# Mutating a nanobody against adenylate cyclase

An arginine marked this site on adenylate cyclase, sitting on a strand near a leucine-rich helical surface and an acidic loop. Every structure and outcome described here was a computational prediction, and none came from an assay.

Target sequence: MPIEIERKFLLANEGWRDAVVRSTRLRDGILAFYDGRKVRIRLYDDKATLTIKGPRKGLARHEFEYEIPLPDGLVLLEQHCKGEVVEKTRHHIPALGHEWVVDEYHGLLDGVILAEVELPSEDARLDLPAWVGKEVTGVDKYRKITMVKARRRKLRDAARRAGKHAAKQPDRAR

Starting nanobody: QVQLVETGGGLVQPGGSLRLSCTASGFTVGDEYMTWYRQAPGKQRELVAVIIRGSDKTNYTDSVRGRFTISRDNTKNMVYLQMNSLKPEDTAVYYCNVLLSGSWGQGTQVTVSS

Folding the sequences together gives this model.
């Protein structure tokens, strides 16, 4: 119940799109991150939740998710997540005896698509659908926080270069 | 580019009514969480009402529940706030907002006084 056991994968192809049975749009904001612990606000269409995740031990971590008043969730996302809000469409795909999700990211993480499957135990047998690619479970590059930081760094570096060029060019061109 | 323009504010006596309008451009109001916020002098900006994307579901802060109604018109790309039974404590600048857009309009002043 409070234990999440999860494996994460890249996609090998687009075959998963035909197998989607439902999709949910999510906005996730991070209130706090400390020593592997995460406090998250998640906005579904008409509800908001507060989630506390414990540090990962192997494939597993504690996860506690509580529904909160929607107005409170909106204020927390708008004013207290400090622009650490990520939007995605979660596609649900039952396949080969397990419930898969494919998360299609938008906005800052546009173009990122990742598959995840939650397992009943760490040693559960897992047959992979043909559209599942390389496993990236525990690979830092594909952690949401790491991806957000990398995209923000790219934006800051691009803005710094543009400001540097703009300051040099106007005087010279005129 | 996201732009929001609020109109319809004014001076009204206690117990009166006003209808605020928000004209949106750069996005479709039906696809977003549309909100009204207000800010009284010296106070923090506070949420007043929300209309949920993809539906007609709404929510309100307790101080306005039953008096204010948020609505939208997708064909005109507009959001409204109908304010009834106005009180002096409703005096504020009212802002239309798109959740997490970072874009705030100039707001429209509502003053409730005799």
């Amino acid at each position: 119940m409070p234990i999440e056991i999860e494996r994460k994968f890249l996609l090998a192809n687009e075959g998963w799109r035909d197998a989607v049975v439902r999709s949910t749009r999510l906005r996730d904001g991070i209130l706090a991150f400390y020593d592997g612990r995460k406090v998250r606000i998640r906005l579904y269409d008409d509800k908001a939740t507060l989630t506390i995740k414990g540090p990962r031990k192997g494939l597993a971590r504690h996860e506690f998710e509580y529904e909160i008043p929607l107005p409170d969730g909106l204020v927390l996302l708008e004013q207290h997540c400090k622009g650490e809000v990520v939007e995605k469409t979660r596609h649900h795909i039952p396949a080969l005896g397990h419930e898969w999700v494919v998360d299609e990211y938008h906005g800052l993480l546009d173009g990122v698509i990742l598959a995840e499957v939650e397992l009943p135990s760490e040693d559960a047998r897992l047959d992979l659908p043909a559209w599942v690619g390389k496993e990236v479970t525990g690979v830092d590059k594909y952690r949401k926080i790491t991806m957000v930081k990398a995209r923000r760094r790219k934006l800051r570096d691009a803005a710094r270069r543009a400001g540097k060029h703009a300051a040099k060019q106007p005087d010279r061109a005129r | 580019q996201v732009q929001l323009v609020e109109t319809g504010g004014g001076l009204v006596q206690p117990g009166g009514s006003l209808r605020l309008s928000c004209t949106a451009s750069g996005f479709t109001v039906g696809d977003e969480y549309m909100t009204w916020y207000r800010q009284a002098p010296g106070k923090q900006r506070e949420l007043v009402a929300v209309i949920i994307r993809g539906s007609d579901k709404t929510n309100y802060t307790d101080s306005v529940r039953g008096r204010f109604t948020i609505s939208r018109d997708n064909t005109k790309n507009m959001v409204y706030l109908q304010m009834n039974s106005l009180k002096p404590e409703d005096t504020a600048v009212y802002y239309c907002n798109v959740l997490l857009s970072g874009s705030w309009g100039q707001g429209t002043q509502v003053t409730v006084s005799s």

Numbering is sequential along each chain and follows no antibody scheme. Each mutant was compared with its parent, the best design up to that point.

## L99F

Binder L99, in CDR3, rested against target L74. L99F was classified as affinity-enhancing in the prediction and became the parent. The ring kept L74 and reached target R27, L43, L77 and E78. This broader packing probably outweighed the loss of a salt bridge between binder E32 and target R27.

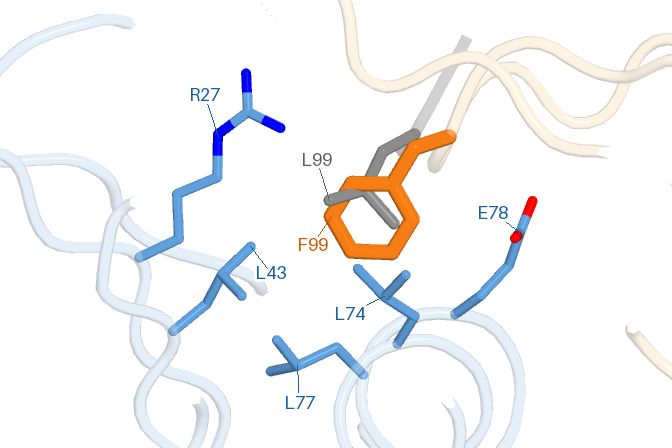
L99F, with the old side chain gray, the new one orange, and target R27, L43, L74, L77 and E78 blue. Throughout, dashed lines are the polar contacts of just the one model drawn; only those that persist from model to model count as bonds in the text.

## Y33V

Binder Y33, in CDR1, touched target L43 and hydrogen-bonded to the backbone of Y44 and D45. By the model's reckoning, Y33V was a far weaker binder than the parent. No reliable binding arrangement emerged, perhaps because valine lacked tyrosine's ring and hydroxyl.

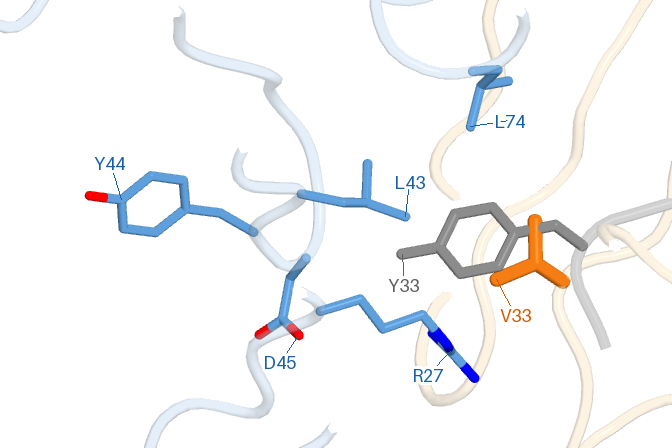
Y33V with target R27, L43, Y44, D45 and L74.

## F99G

Binder F99 lay against target R27, L43, L74, L77 and E78. Introducing F99G greatly lowered predicted affinity. Glycine only grazed R27 and E78, and binder L100 lost its backbone hydrogen bond to E78. The binder's E32 salt bridge returned but apparently could not replace the ring's packing.

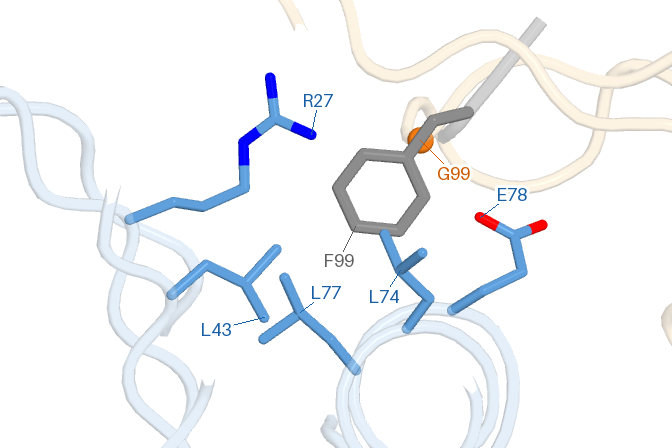
F99G with target R27, L43, L74, L77 and E78.

## R53E

Binder R53, in CDR2, formed a salt bridge with target E87 but sat near the positive R25 and R27. With R53E, the modelled interface bound better, and the mutation joined L99F in the parent. Glutamate paired with target R27, probably turning repulsion into attraction. Binder K57 also switched its salt bridge from target D46 to D45.

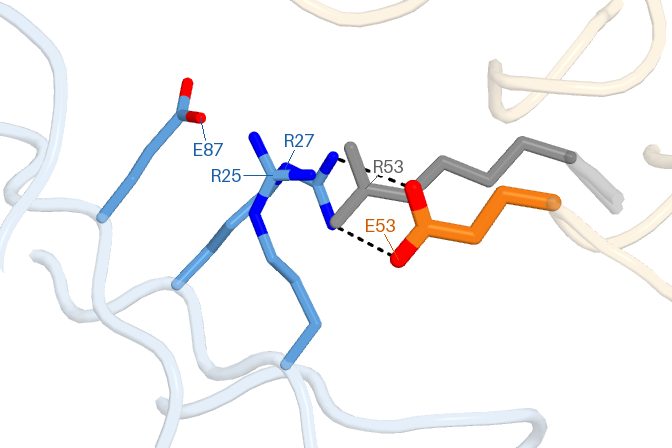
R53E with target R25, R27 and E87.

## Y33R+E53D

Binder Y33 now contacted target R27, L43 and the D45 backbone, while binder E53 paired with R27. In mutant Y33R+E53D, predicted binding was greatly diminished. R33 kept the backbone hydrogen bond but brought positive charge near target R27. The shorter D53 lost the salt bridge and only brushed target R25. Either mutation could have been responsible.

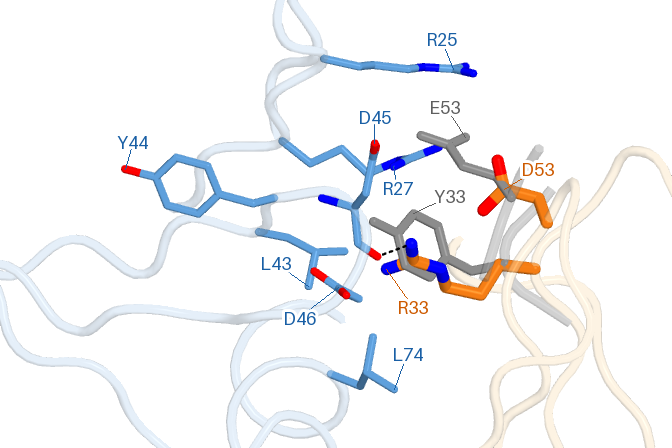
Y33R+E53D with target R25, R27, L43 and D45 among the residues drawn.

## F99K

Binder F99 covered target L43, L74 and L77, along with R27 and E78. The computed classification of F99K was strongly affinity-reducing. The model could not place this mutant with confidence. Lysine might have paired with target E78, but its charge probably suited neither the leucines nor R27.

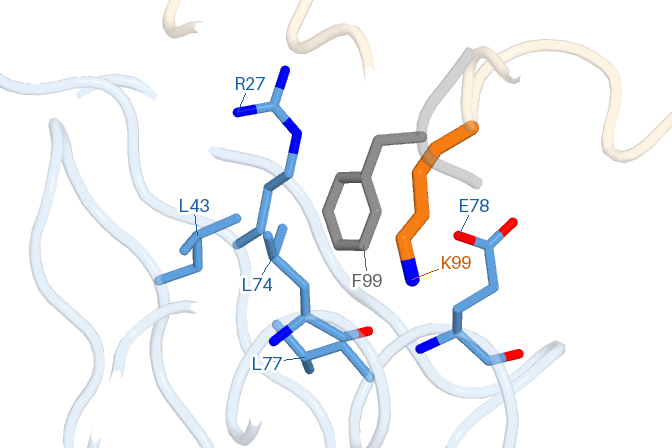
F99K laid onto the parent's pose, with target R27, L43, L74, L77 and E78.

## V50M

Binder V50, in CDR2, touched target L74. The model rated V50M a far weaker binder than the parent. It found no convincing docking, which suggested that methionine, although hydrophobic, was too long for this spot.

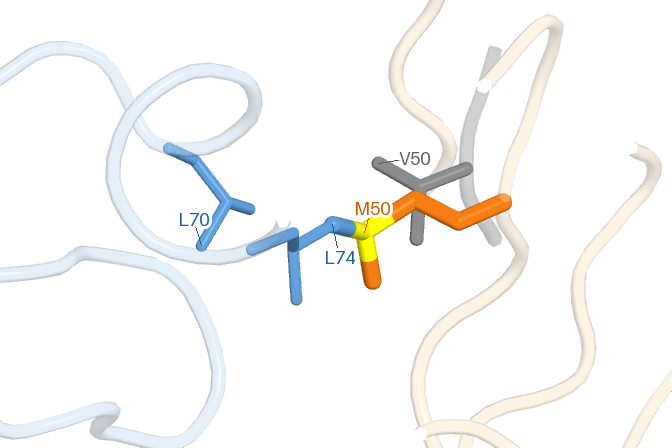
V50M with target L70 and L74.

## V50I

V50I added a single carbon to the same binder valine beside target L74. Introducing it lowered predicted affinity. Isoleucine kept L74 and also reached target L70 and P71, so the contacts alone did not explain the decline. Together with V50M, the result suggested limited room.

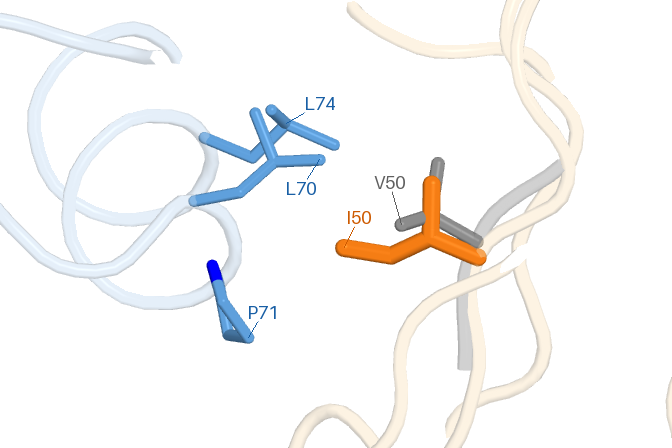
V50I with target L70, P71 and L74.

## L100P

Binder L100, in CDR3, leaned on target E78 and V85, and its backbone hydrogen-bonded to E78. With L100P, the modelled interface bound far worse. Proline made only glancing contact with target E78 and E87. Its lack of a backbone NH probably cost the hydrogen bond, and the leucine's packing disappeared too.

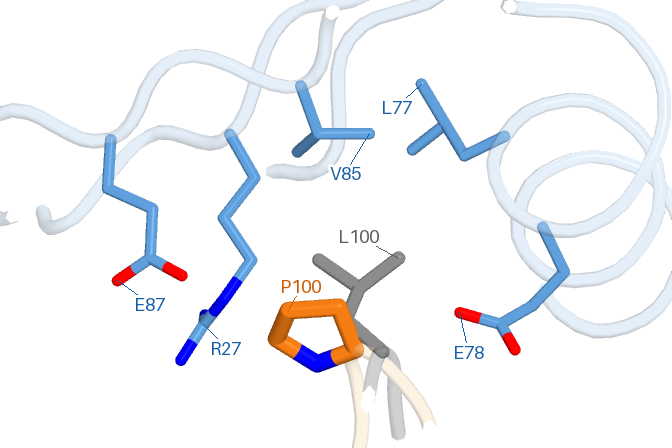
L100P with target R27, L77, E78, V85 and E87.

## I52Y

Binder I52, in CDR2, sat against target loop residues D45 and D46. In mutant I52Y, computed binding was sharply diminished. The nanobody adopted a different pose, with Y52 touching target L10 and hydrogen-bonding to the L11 backbone. The ring was probably too bulky for the original position.

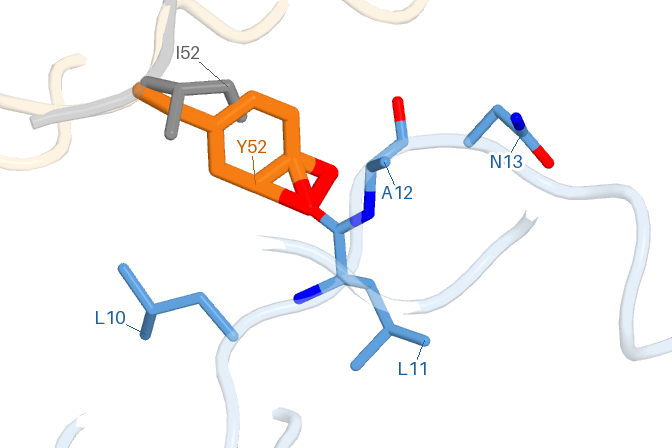
I52Y, with the parent laid onto the new pose beside target L10, L11, A12 and N13.

## Y33E

Binder Y33 lay against target R27 and L43 and hydrogen-bonded to the D45 backbone. Y33E was predicted to be strongly affinity-reducing. No dependable complex emerged. Any attraction to target R27 apparently failed to compensate for the missing ring.

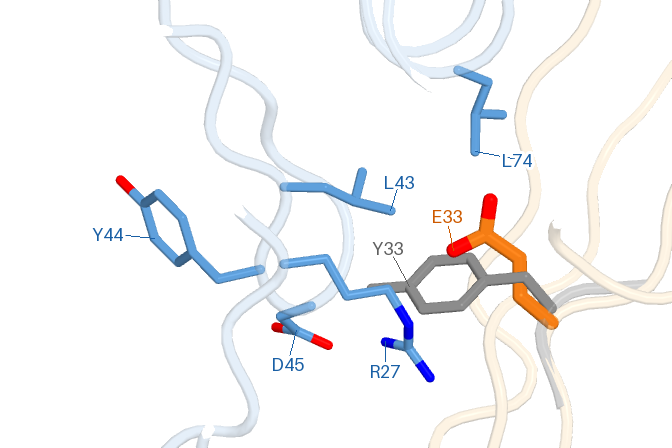
Y33E laid onto the parent's pose, with target R27, L43, Y44, D45 and L74.

## Y33N

Y33N put a neutral amide in place of the same binder tyrosine beside target R27, L43 and D45. By the model's estimate, it was a much weaker binder than the parent. Its placement was also uncertain. Like the other replacements, asparagine probably could not combine tyrosine's flat packing surface with its hydrogen-bonding reach.

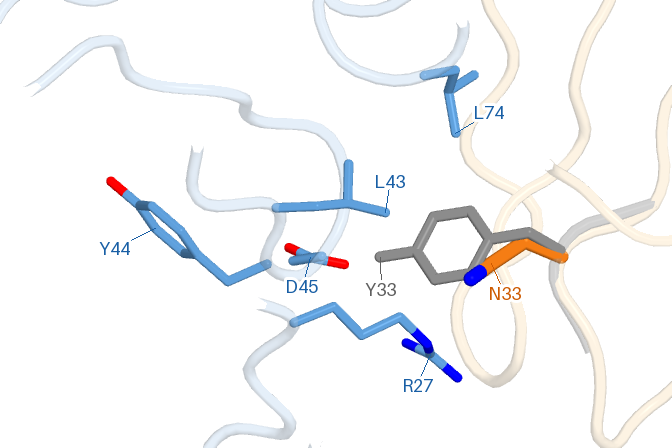
Y33N laid onto the parent's pose, with target R27, L43, Y44, D45 and L74.

## S101Q

Binder S101, in CDR3, only skimmed target E78. Introducing S101Q lowered expected affinity. Glutamine made equally little contact, leaving no clear local explanation. The effect may have been indirect: among other gains and losses, binder F99 lost contact with target R27, and binder K57 traded target D45 for D46.

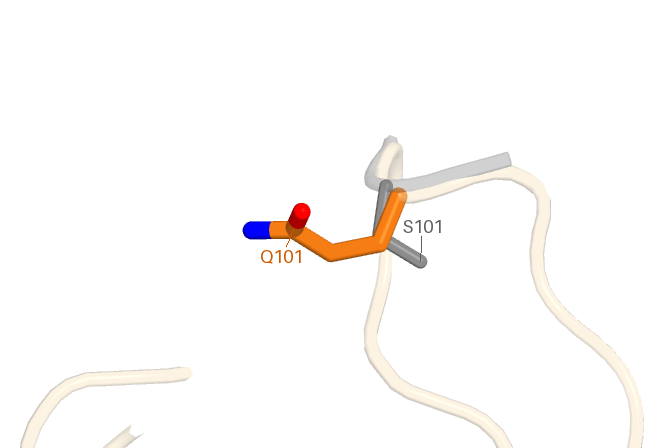
S101Q, with no target residue close enough to be drawn.

## I52V+G54N

Binder I52 touched target D45 and D46, while binder G54, also in CDR2, had no consistent partner. With I52V+G54N, the modelled interface bound better, and both mutations entered the parent. V52 kept the loop contacts, and N54 found no lasting ones. Binder Y33 gained target L74, and binder V50 gained target L70. The smaller valine may have allowed closer seating, or asparagine may have altered the loop, but neither was tested alone.

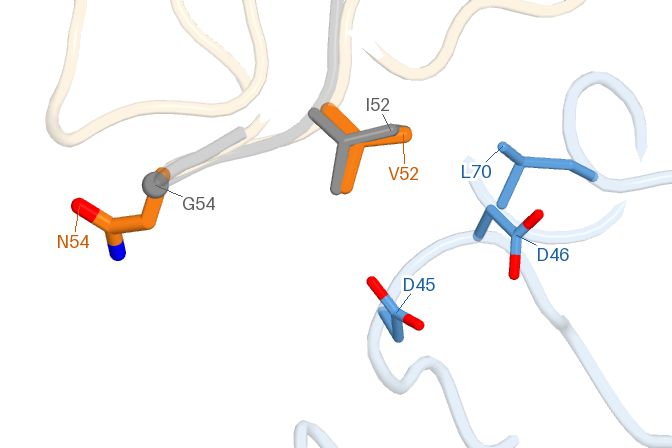
I52V+G54N with target D45, D46 and L70.

## F99Q

Binder F99 still contacted target R27, L43, L74, L77 and E78. In mutant F99Q, predicted binding was greatly diminished. The model settled on no trustworthy pose. Like glycine and lysine, glutamine presumably offered the leucines too little nonpolar surface.

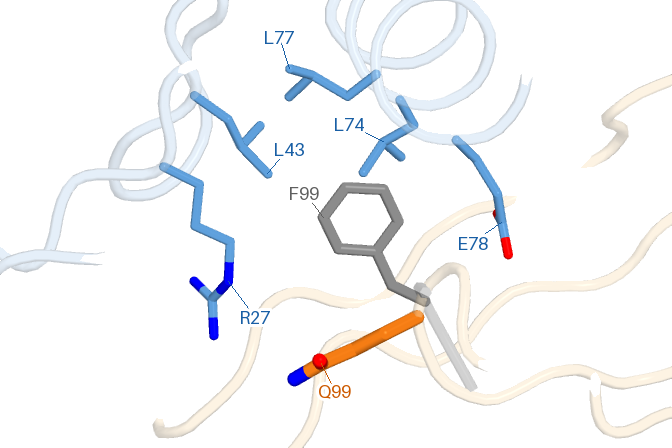
F99Q laid onto the parent's pose, with target R27, L43, L74, L77 and E78.

## L99F+R53E+I52V+G54N

The best design carried these four mutations. It was predicted to bind far better than the starting nanobody, and its interface was modelled with confidence.

Final sequence: QVQLVETGGGLVQPGGSLRLSCTASGFTVGDEYMTWYRQAPGKQRELVAVIVENSDKTNYTDSVRGRFTISRDNTKNMVYLQMNSLKPEDTAVYYCNVFLSGSWGQGTQVTVSS

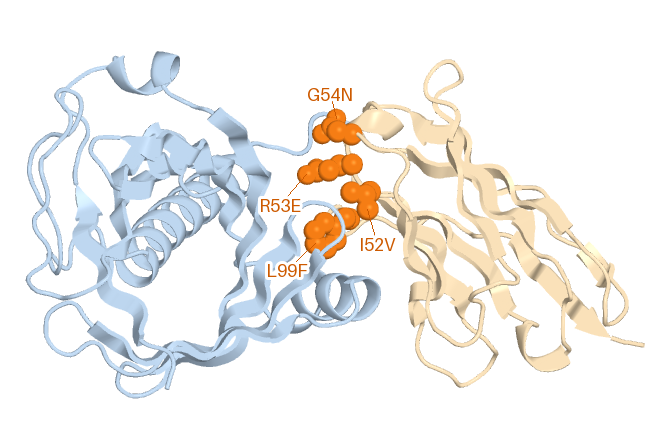
The final complex, with the target pale blue, the binder pale orange, and side chains that differ from the start as orange spheres.

## What this target wanted from a binder

The predictions favored two aromatic anchors on the binder: phenylalanine at 99 against target L43, L74 and L77, and tyrosine at 33 reaching the target's D45 backbone. Both also touched target R27, near which glutamate was preferred to arginine at binder position 53. Leucine at 100 supplied packing and a backbone hydrogen bond to target E78.

Compact hydrophobic side chains suited binder positions 50 and 52, although V52 was tested only alongside N54. Binder L47, K57, N59 and N97 completed the interface but were never varied.

The predictions argued against small, polar or charged replacements for either aromatic anchor, larger side chains at 50 or 52, proline at 100 and glutamine at 101.